Designing a nanobody against XisI

How does a binder cover a surface that is both oily and charged? The target, XisI from Cyanophyceae, offers a largely helical site where leucine, isoleucine and tyrosine lie among lysines and glutamates. Burying nonpolar side chains is generally favorable, but taking water away from charged ones has a cost.

Target sequence: MERLEYYRECIQKLLMEYSQGKTIDGEIDIEIIFDTQRDRYLLVNLGWNEHRRIYNCILHLEIKNGQIWIQRNQTDIKIAEKLVEIGIPKQDIILGLQPVYVREDTGFGVA

Starting nanobody (VHH): DVQLQASGGGSVQAGGSLRLSCVASQNNFRGFAYGWYRQVPGSQRERVALINPRDTDYAGSVEGRFTISRDNAKNSIYLQMNNLKPEDSAVYYCRALLLSDYWGQGTQVTVSS

Modelled complex:
Amino acid sequence: MERLEYYRECIQKLLMEYSQGKTIDGEIDIEIIFDTQRDRYLLVNLGWNEHRRIYNCILHLEIKNGQIWIQRNQTDIKIAEKLVEIGIPKQDIILGLQPVYVREDTGFGVA
Amino acid sequence: DVQLQASGGGSVQAGGSLRLSCVASQNNFRGFAYGWYRQVPGSQRERVALINPRDTDYAGSVEGRFTISRDNAKNSIYLQMNNLKPEDSAVYYCRALLLSDYWGQGTQVTVSS
């Protein structure tokens, strides 16, 4: 299997498995948004909590220049560690919420 | 949801070989990555082998002696263990990777001096 094809499948499976069976408060759903042409992968909470509109990106992963970017993670899942566990090199995982100079000390990729 | 059951453990003398098997239940055996792990009492589980669609990977302590393999037709993952050493004695587990927390029942491997 080709490297980027493997990365796409891993991201989609991870997001699908997280979303399965999850319903927050019965009136809040998880929307699954996969753009495989631009390599953008999101999970979004949306719905209503009584009178409050809920719209919140839970997970945002993307592939840029052959690397997996973790742009947002509002879960308790250690996404970067899970990706390493399945054989993705640390250098191909970018902690997108960290500025470049911080990434140099993480052991993950710097982009 | 993939549930995996490890088997094939036993007792052997140092230098011997064993082949462990791990069979998935009837549910969707299309997982990407699988690992063999081992645990001695009082320690954390350590991964000894990984297989994914691209590659295999091994812990340094078993490289060259252990081989992980996969048979999709039989929903099975295998660990061939050659040139076994007493320090390889442990309970061995197989696991589908990513978000699964299921460890299943392990299989005991005991290597005598």

Every structure and binding effect described here is predicted by computer, not measured. Residues are numbered sequentially along each chain, not by an antibody scheme. All changes are in the binder, and each mutant is compared with the parent, the best design up to that point.

Q: Binder R95, in CDR3, forms a salt bridge with target E85 and lies near the like charge of target K82. What does R95K do?

A: Predicted binding is about the same, and the parent is kept. K95 has no lasting contact with the target, so the salt bridge itself appears dispensable, at least while the positive charge remains.

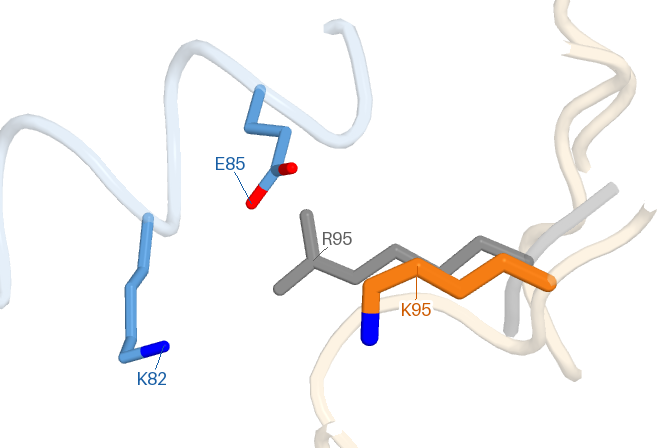
R95K near target K82 and E85, with the old side chain gray, the new one orange and target residues blue. Here and below, any dashes link polar atoms that lie close in one sampled model; the discussion ignores those that don't recur across predictions.

Q: Binder D55, in CDR2, makes no consistent contact with the target. What follows from D55G?

A: The mutant is an equally good predicted binder, or nearly so, and is not adopted. Glycine makes no contact either, which suggests that this side chain contributes little.

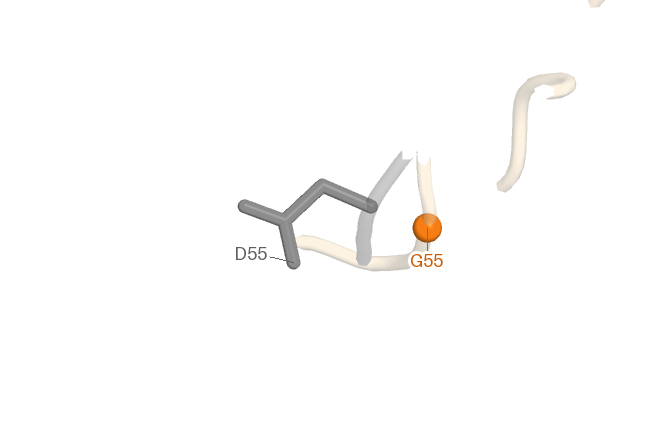
D55G, with no target residue near enough to draw.

Q: R95Y puts an aromatic ring in place of the binder arginine that pairs with target E85. How does it fare?

A: Predicted binding is far weaker, and R95 stays. The mutant cannot be placed reliably on the target. Since lysine is tolerated, the lost charge or the stiff, bulky ring is a likelier cause than the lost salt bridge alone.

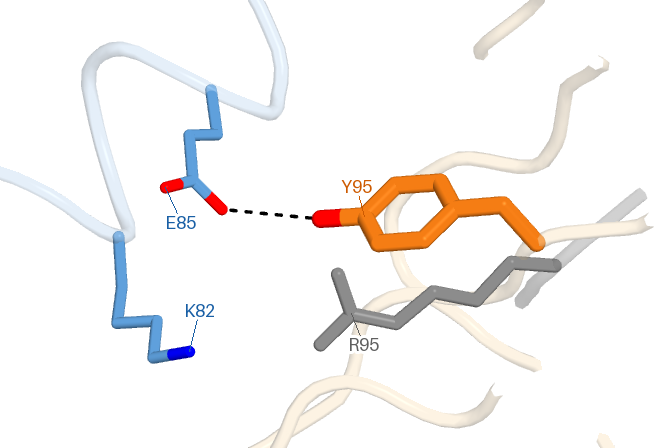
R95Y with target K82 and E85.

Q: In CDR3, binder L97 rests against target E85 and I86, and binder L98 against target K13, L14 and I86. What happens with L97N and L98Y together?

A: This is a much poorer predicted binder, and both changes are dropped. No trustworthy bound arrangement emerges. Asparagine may remove nonpolar cover from target I86, or tyrosine may crowd the site, but their effects cannot be separated.

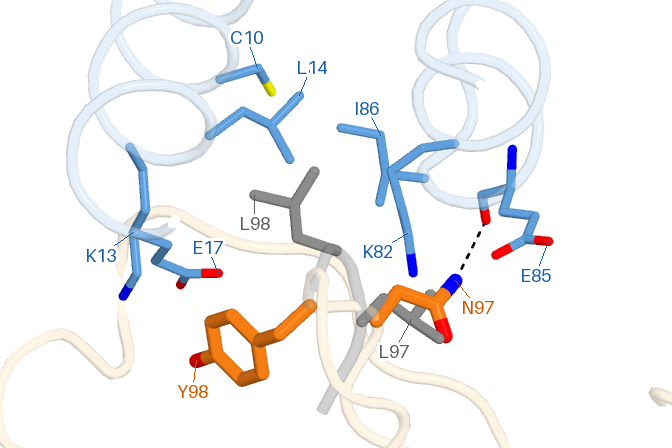
L97N and L98Y amid target C10, K13, L14, E17, K82, E85 and I86.

Q: Binder F32, in CDR1, lies against target K13. What is the effect of F32L?

A: Predicted binding is stronger, and the mutant becomes the parent. L32 keeps target K13 and also reaches E9 and C10. A smaller, branched side chain probably settles against this helix more closely than a flat ring can.

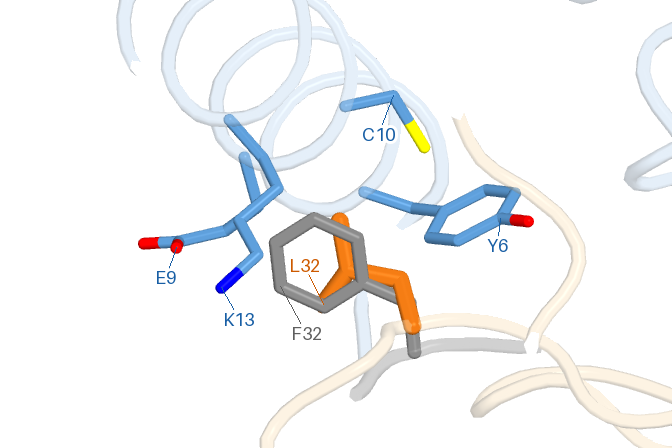
F32L beside target Y6, E9, C10 and K13.

Q: Binder P53, in CDR2, sits against target M1 and Y6. What does P53W bring?

A: It makes a far poorer predicted binder, so proline is retained. The modelling finds no convincing way to dock it. Tryptophan may be too large for this spot, and the loop may also depend on proline's constrained backbone.

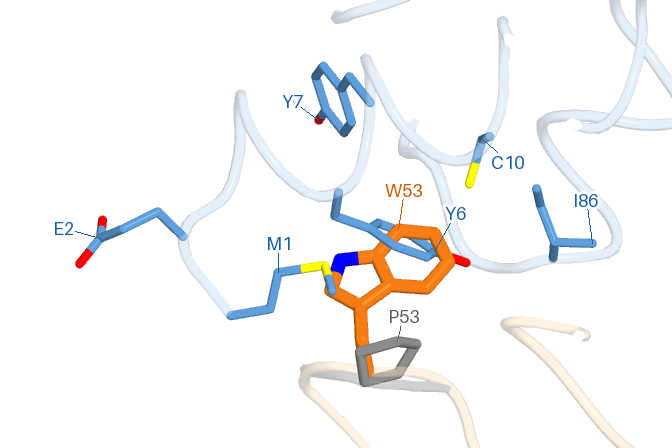
P53W, overlaid on the parent's pose, with target M1, E2, Y6, Y7, C10 and I86.

Q: Binder N52, in CDR2, contacts target Y6 and hydrogen-bonds to the backbone of target I86. N52Q lengthens it by one carbon. What results?

A: Predicted binding is weaker, and N52 remains. Q52 touches target I86 and G87 but loses the hydrogen bond and the Y6 contact. Binder R47 and R54 also lose their bonds to the target backbone, at E85 and M1. Although binder L32 and L99 gain contacts, the longer amide seems to push this side of the interface out of alignment.

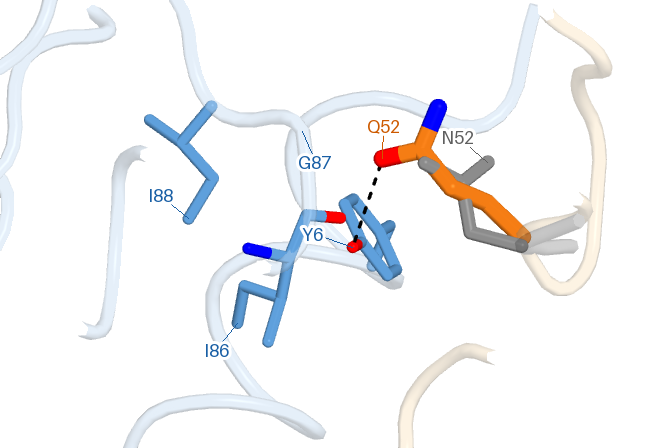
N52Q with target Y6, I86, G87 and I88.

Q: Binder R54, in CDR2, hydrogen-bonds to the backbone of target M1 and leans on target R3 and Y6. How does R54L compare?

A: The mutant is a better predicted binder and takes over as parent. L54 lies against target E2, R3 and Y6, without the hydrogen bond, while binder L99 loses touch with target E17. Leucine plausibly preserves the nonpolar contact while removing a positive charge from beside target R3.

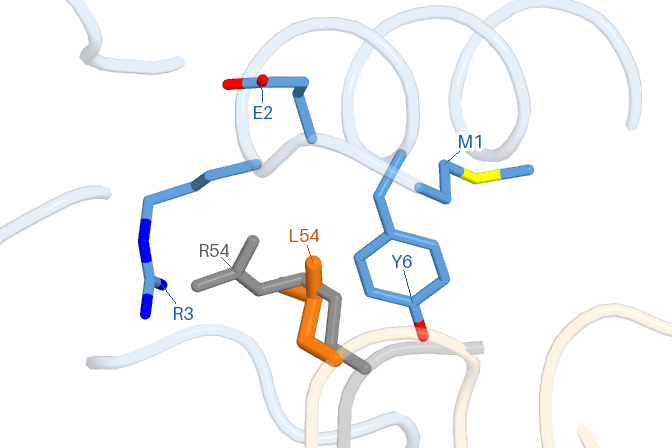
R54L next to target M1, E2, R3 and Y6.

Q: In this parent, binder L99 in CDR3 contacts target K13. What does L99F do?

A: Predicted binding hardly moves, and leucine is kept. F99 meets target L14, E17, Y18 and I77 instead. The ring seems to fit, but touching more residues does not necessarily add stability.

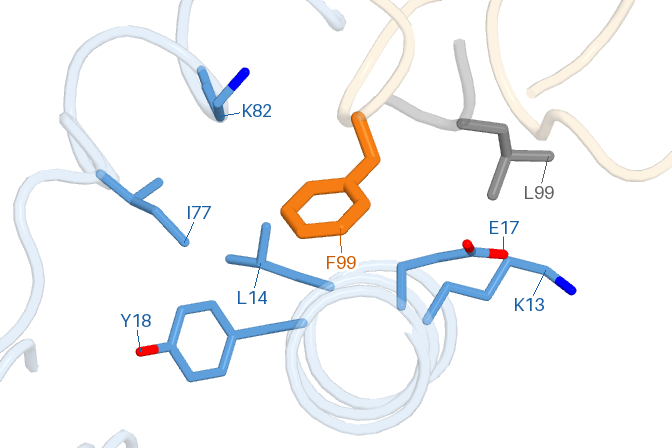
L99F among target K13, L14, E17, Y18, I77 and K82.

Q: Binder R95 still forms its salt bridge with target E85. What is the outcome of R95L?

A: This mutant is a poorer predicted binder and is set aside. L95 makes no stable target contact. Binder L97 loses target E85, L98 shifts from target I86 toward K13, and L32 loses target C10, while L99 gains target L14 and E17. With lysine tolerated and both neutral replacements unfavorable, positive charge probably helps here.

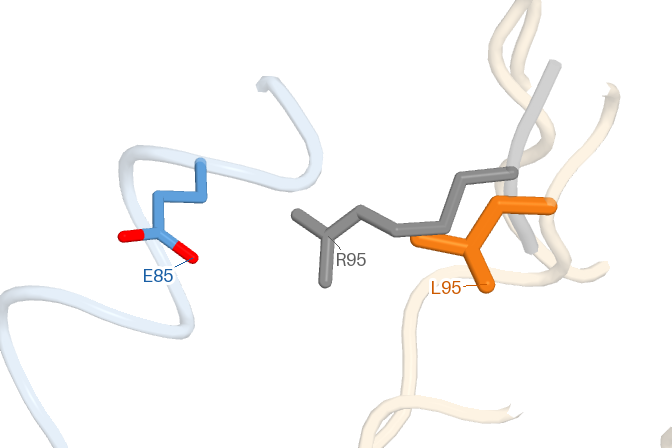
R95L with target E85.

Q: Binder L54 lies against target E2, R3 and Y6. What comes of L54Y?

A: Predicted binding is much weaker, so L54 stays. Y54 touches target R3, Y6 and Y7 and hydrogen-bonds to the backbone of G87, but binder L32 loses target C10 and binder L97 loses target E85. Accommodating the ring may displace the binder, though these contacts do not fully explain so large a drop.

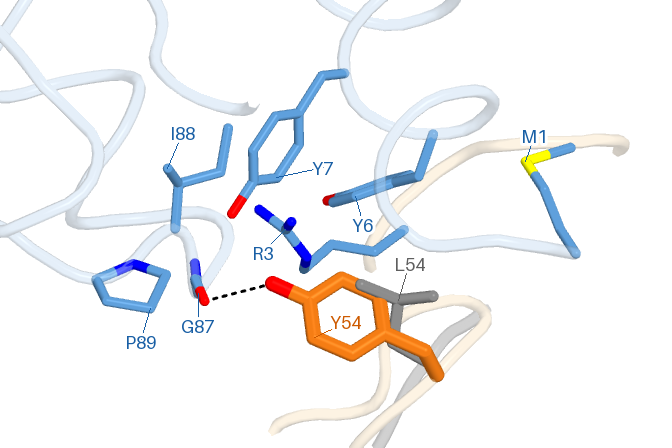
L54Y with target M1, R3, Y6, Y7, G87, I88 and P89.

Q: Binder R30, in CDR1, has a backbone hydrogen bond with target K13, which binder L99 also contacts. What happens when R30F is combined with L99F?

A: The pair leaves predicted binding roughly unchanged, and neither is carried forward. F30 only grazes target K13, while F99 covers target K13, L14 and E17. Because L99F alone is also neutral, R30F probably has little effect.

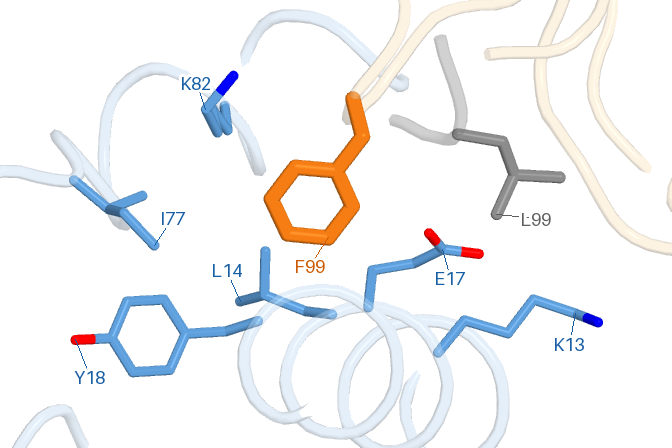
The L99F change with target K13, L14, E17, Y18, I77 and K82.

Q: Binder L50, in CDR2, just brushes target E85, I86 and G87. How does L50Y fare?

A: The result is a poorer predicted binder, and the parent stands. Y50 presses against target G87. Binder L54 loses target E2, and binder L99 regains target E17. There may be too little room for a ring beside this turn of the target.

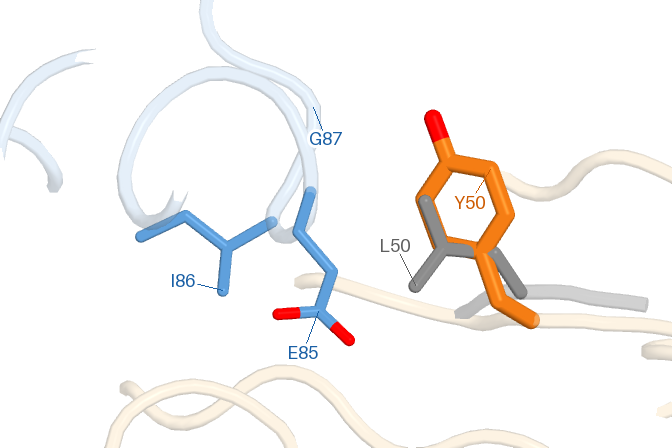
L50Y near target E85, I86 and G87.

Q: Binder F29, in CDR1, has no regular target contact, while binder L98 lies against target C10, L14 and I86. What do F29N and L98A do together?

A: Predicted binding is stronger, and both changes enter the parent. N29 lightly touches target K13, and the backbone of A98 hydrogen-bonds to target K82. Binder L54 loses target E2, but binder L32 gains target L14 and I86 and a backbone hydrogen bond with target Y6. Alanine may free space that L32 then fills, although neither change is tested alone.

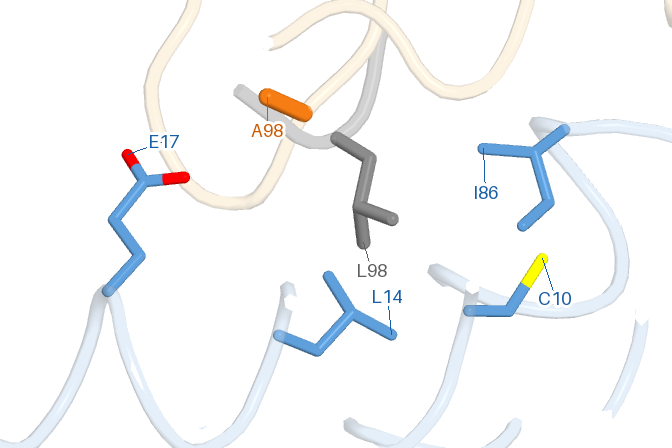
The L98A change with target C10, L14, E17 and I86.

Q: Binder G31, in CDR1, makes no persistent contact with the target. What is the effect of G31F?

A: The mutant is a better predicted binder and becomes the parent. F31 has no persistent target contact either, so the contacts do not explain the gain. Replacing a flexible glycine might steady the loop next to binder L32.

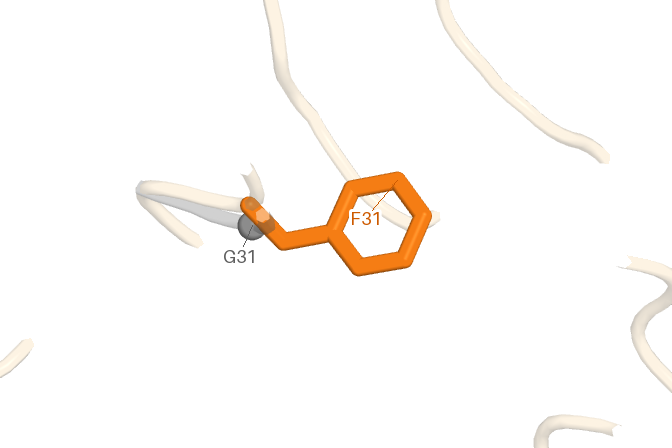
G31F, with no target residue within drawing range.

Q: The backbone of binder N29 now hydrogen-bonds to target K13. What does N29K do?

A: Predicted binding is essentially unchanged, and N29 is kept. K29 makes the same bond, and binder L50 gains contact with target I86. A bond made through the backbone probably depends little on which of these side chains is present.

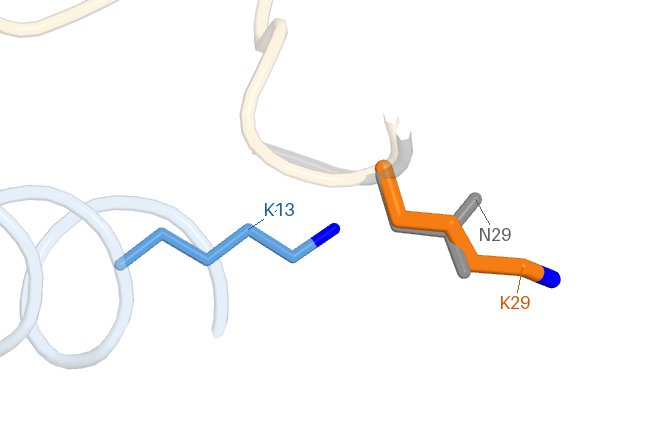
N29K beside target K13.

The best design overall carries F29N, G31F, F32L, R54L and L98A. It is a far better predicted binder than the starting nanobody, and its interface is modelled with confidence.

Final sequence: DVQLQASGGGSVQAGGSLRLSCVASQNNNRFLAYGWYRQVPGSQRERVALINPLDTDYAGSVEGRFTISRDNAKNSIYLQMNNLKPEDSAVYYCRALALSDYWGQGTQVTVSS

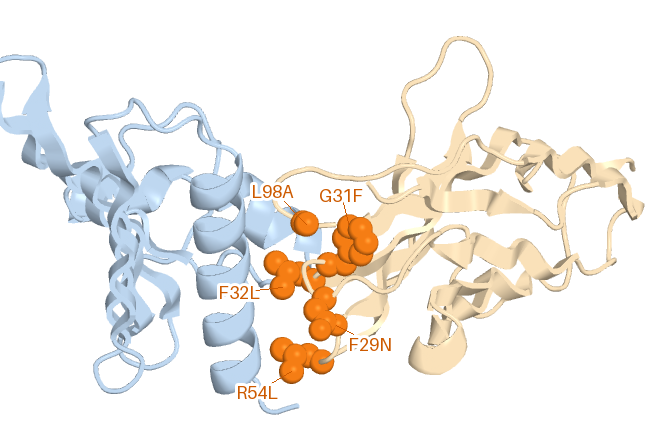
The final complex, with the target pale blue, the binder pale orange and side chains that differ from the start shown as orange spheres.

For this target, the predictions favor compact nonpolar side chains at the center. Binder L32 covers target E9, C10, K13, L14 and I86, with binder A33 and L97 also against I86. Alanine suits binder position 98, at least alongside N29. Binder P53 and L54 flank target Y6, and the short amide of binder N52 reaches the backbone of target I86. Binder position 99 accepts leucine or phenylalanine, and phenylalanine is preferred to glycine at 31 despite making no steady contact.

Around this center, the predictions favor arginine or lysine at binder position 95, near target E85. The final model also pairs binder R30 with target E17 and binder D101 with target K82, though the first appears replaceable and the second is untested. They weigh against large aromatic rings at binder positions 32, 50, 53, 54 and 95, a longer amide at 52, leucine at 95, and the combination of N97 with Y98.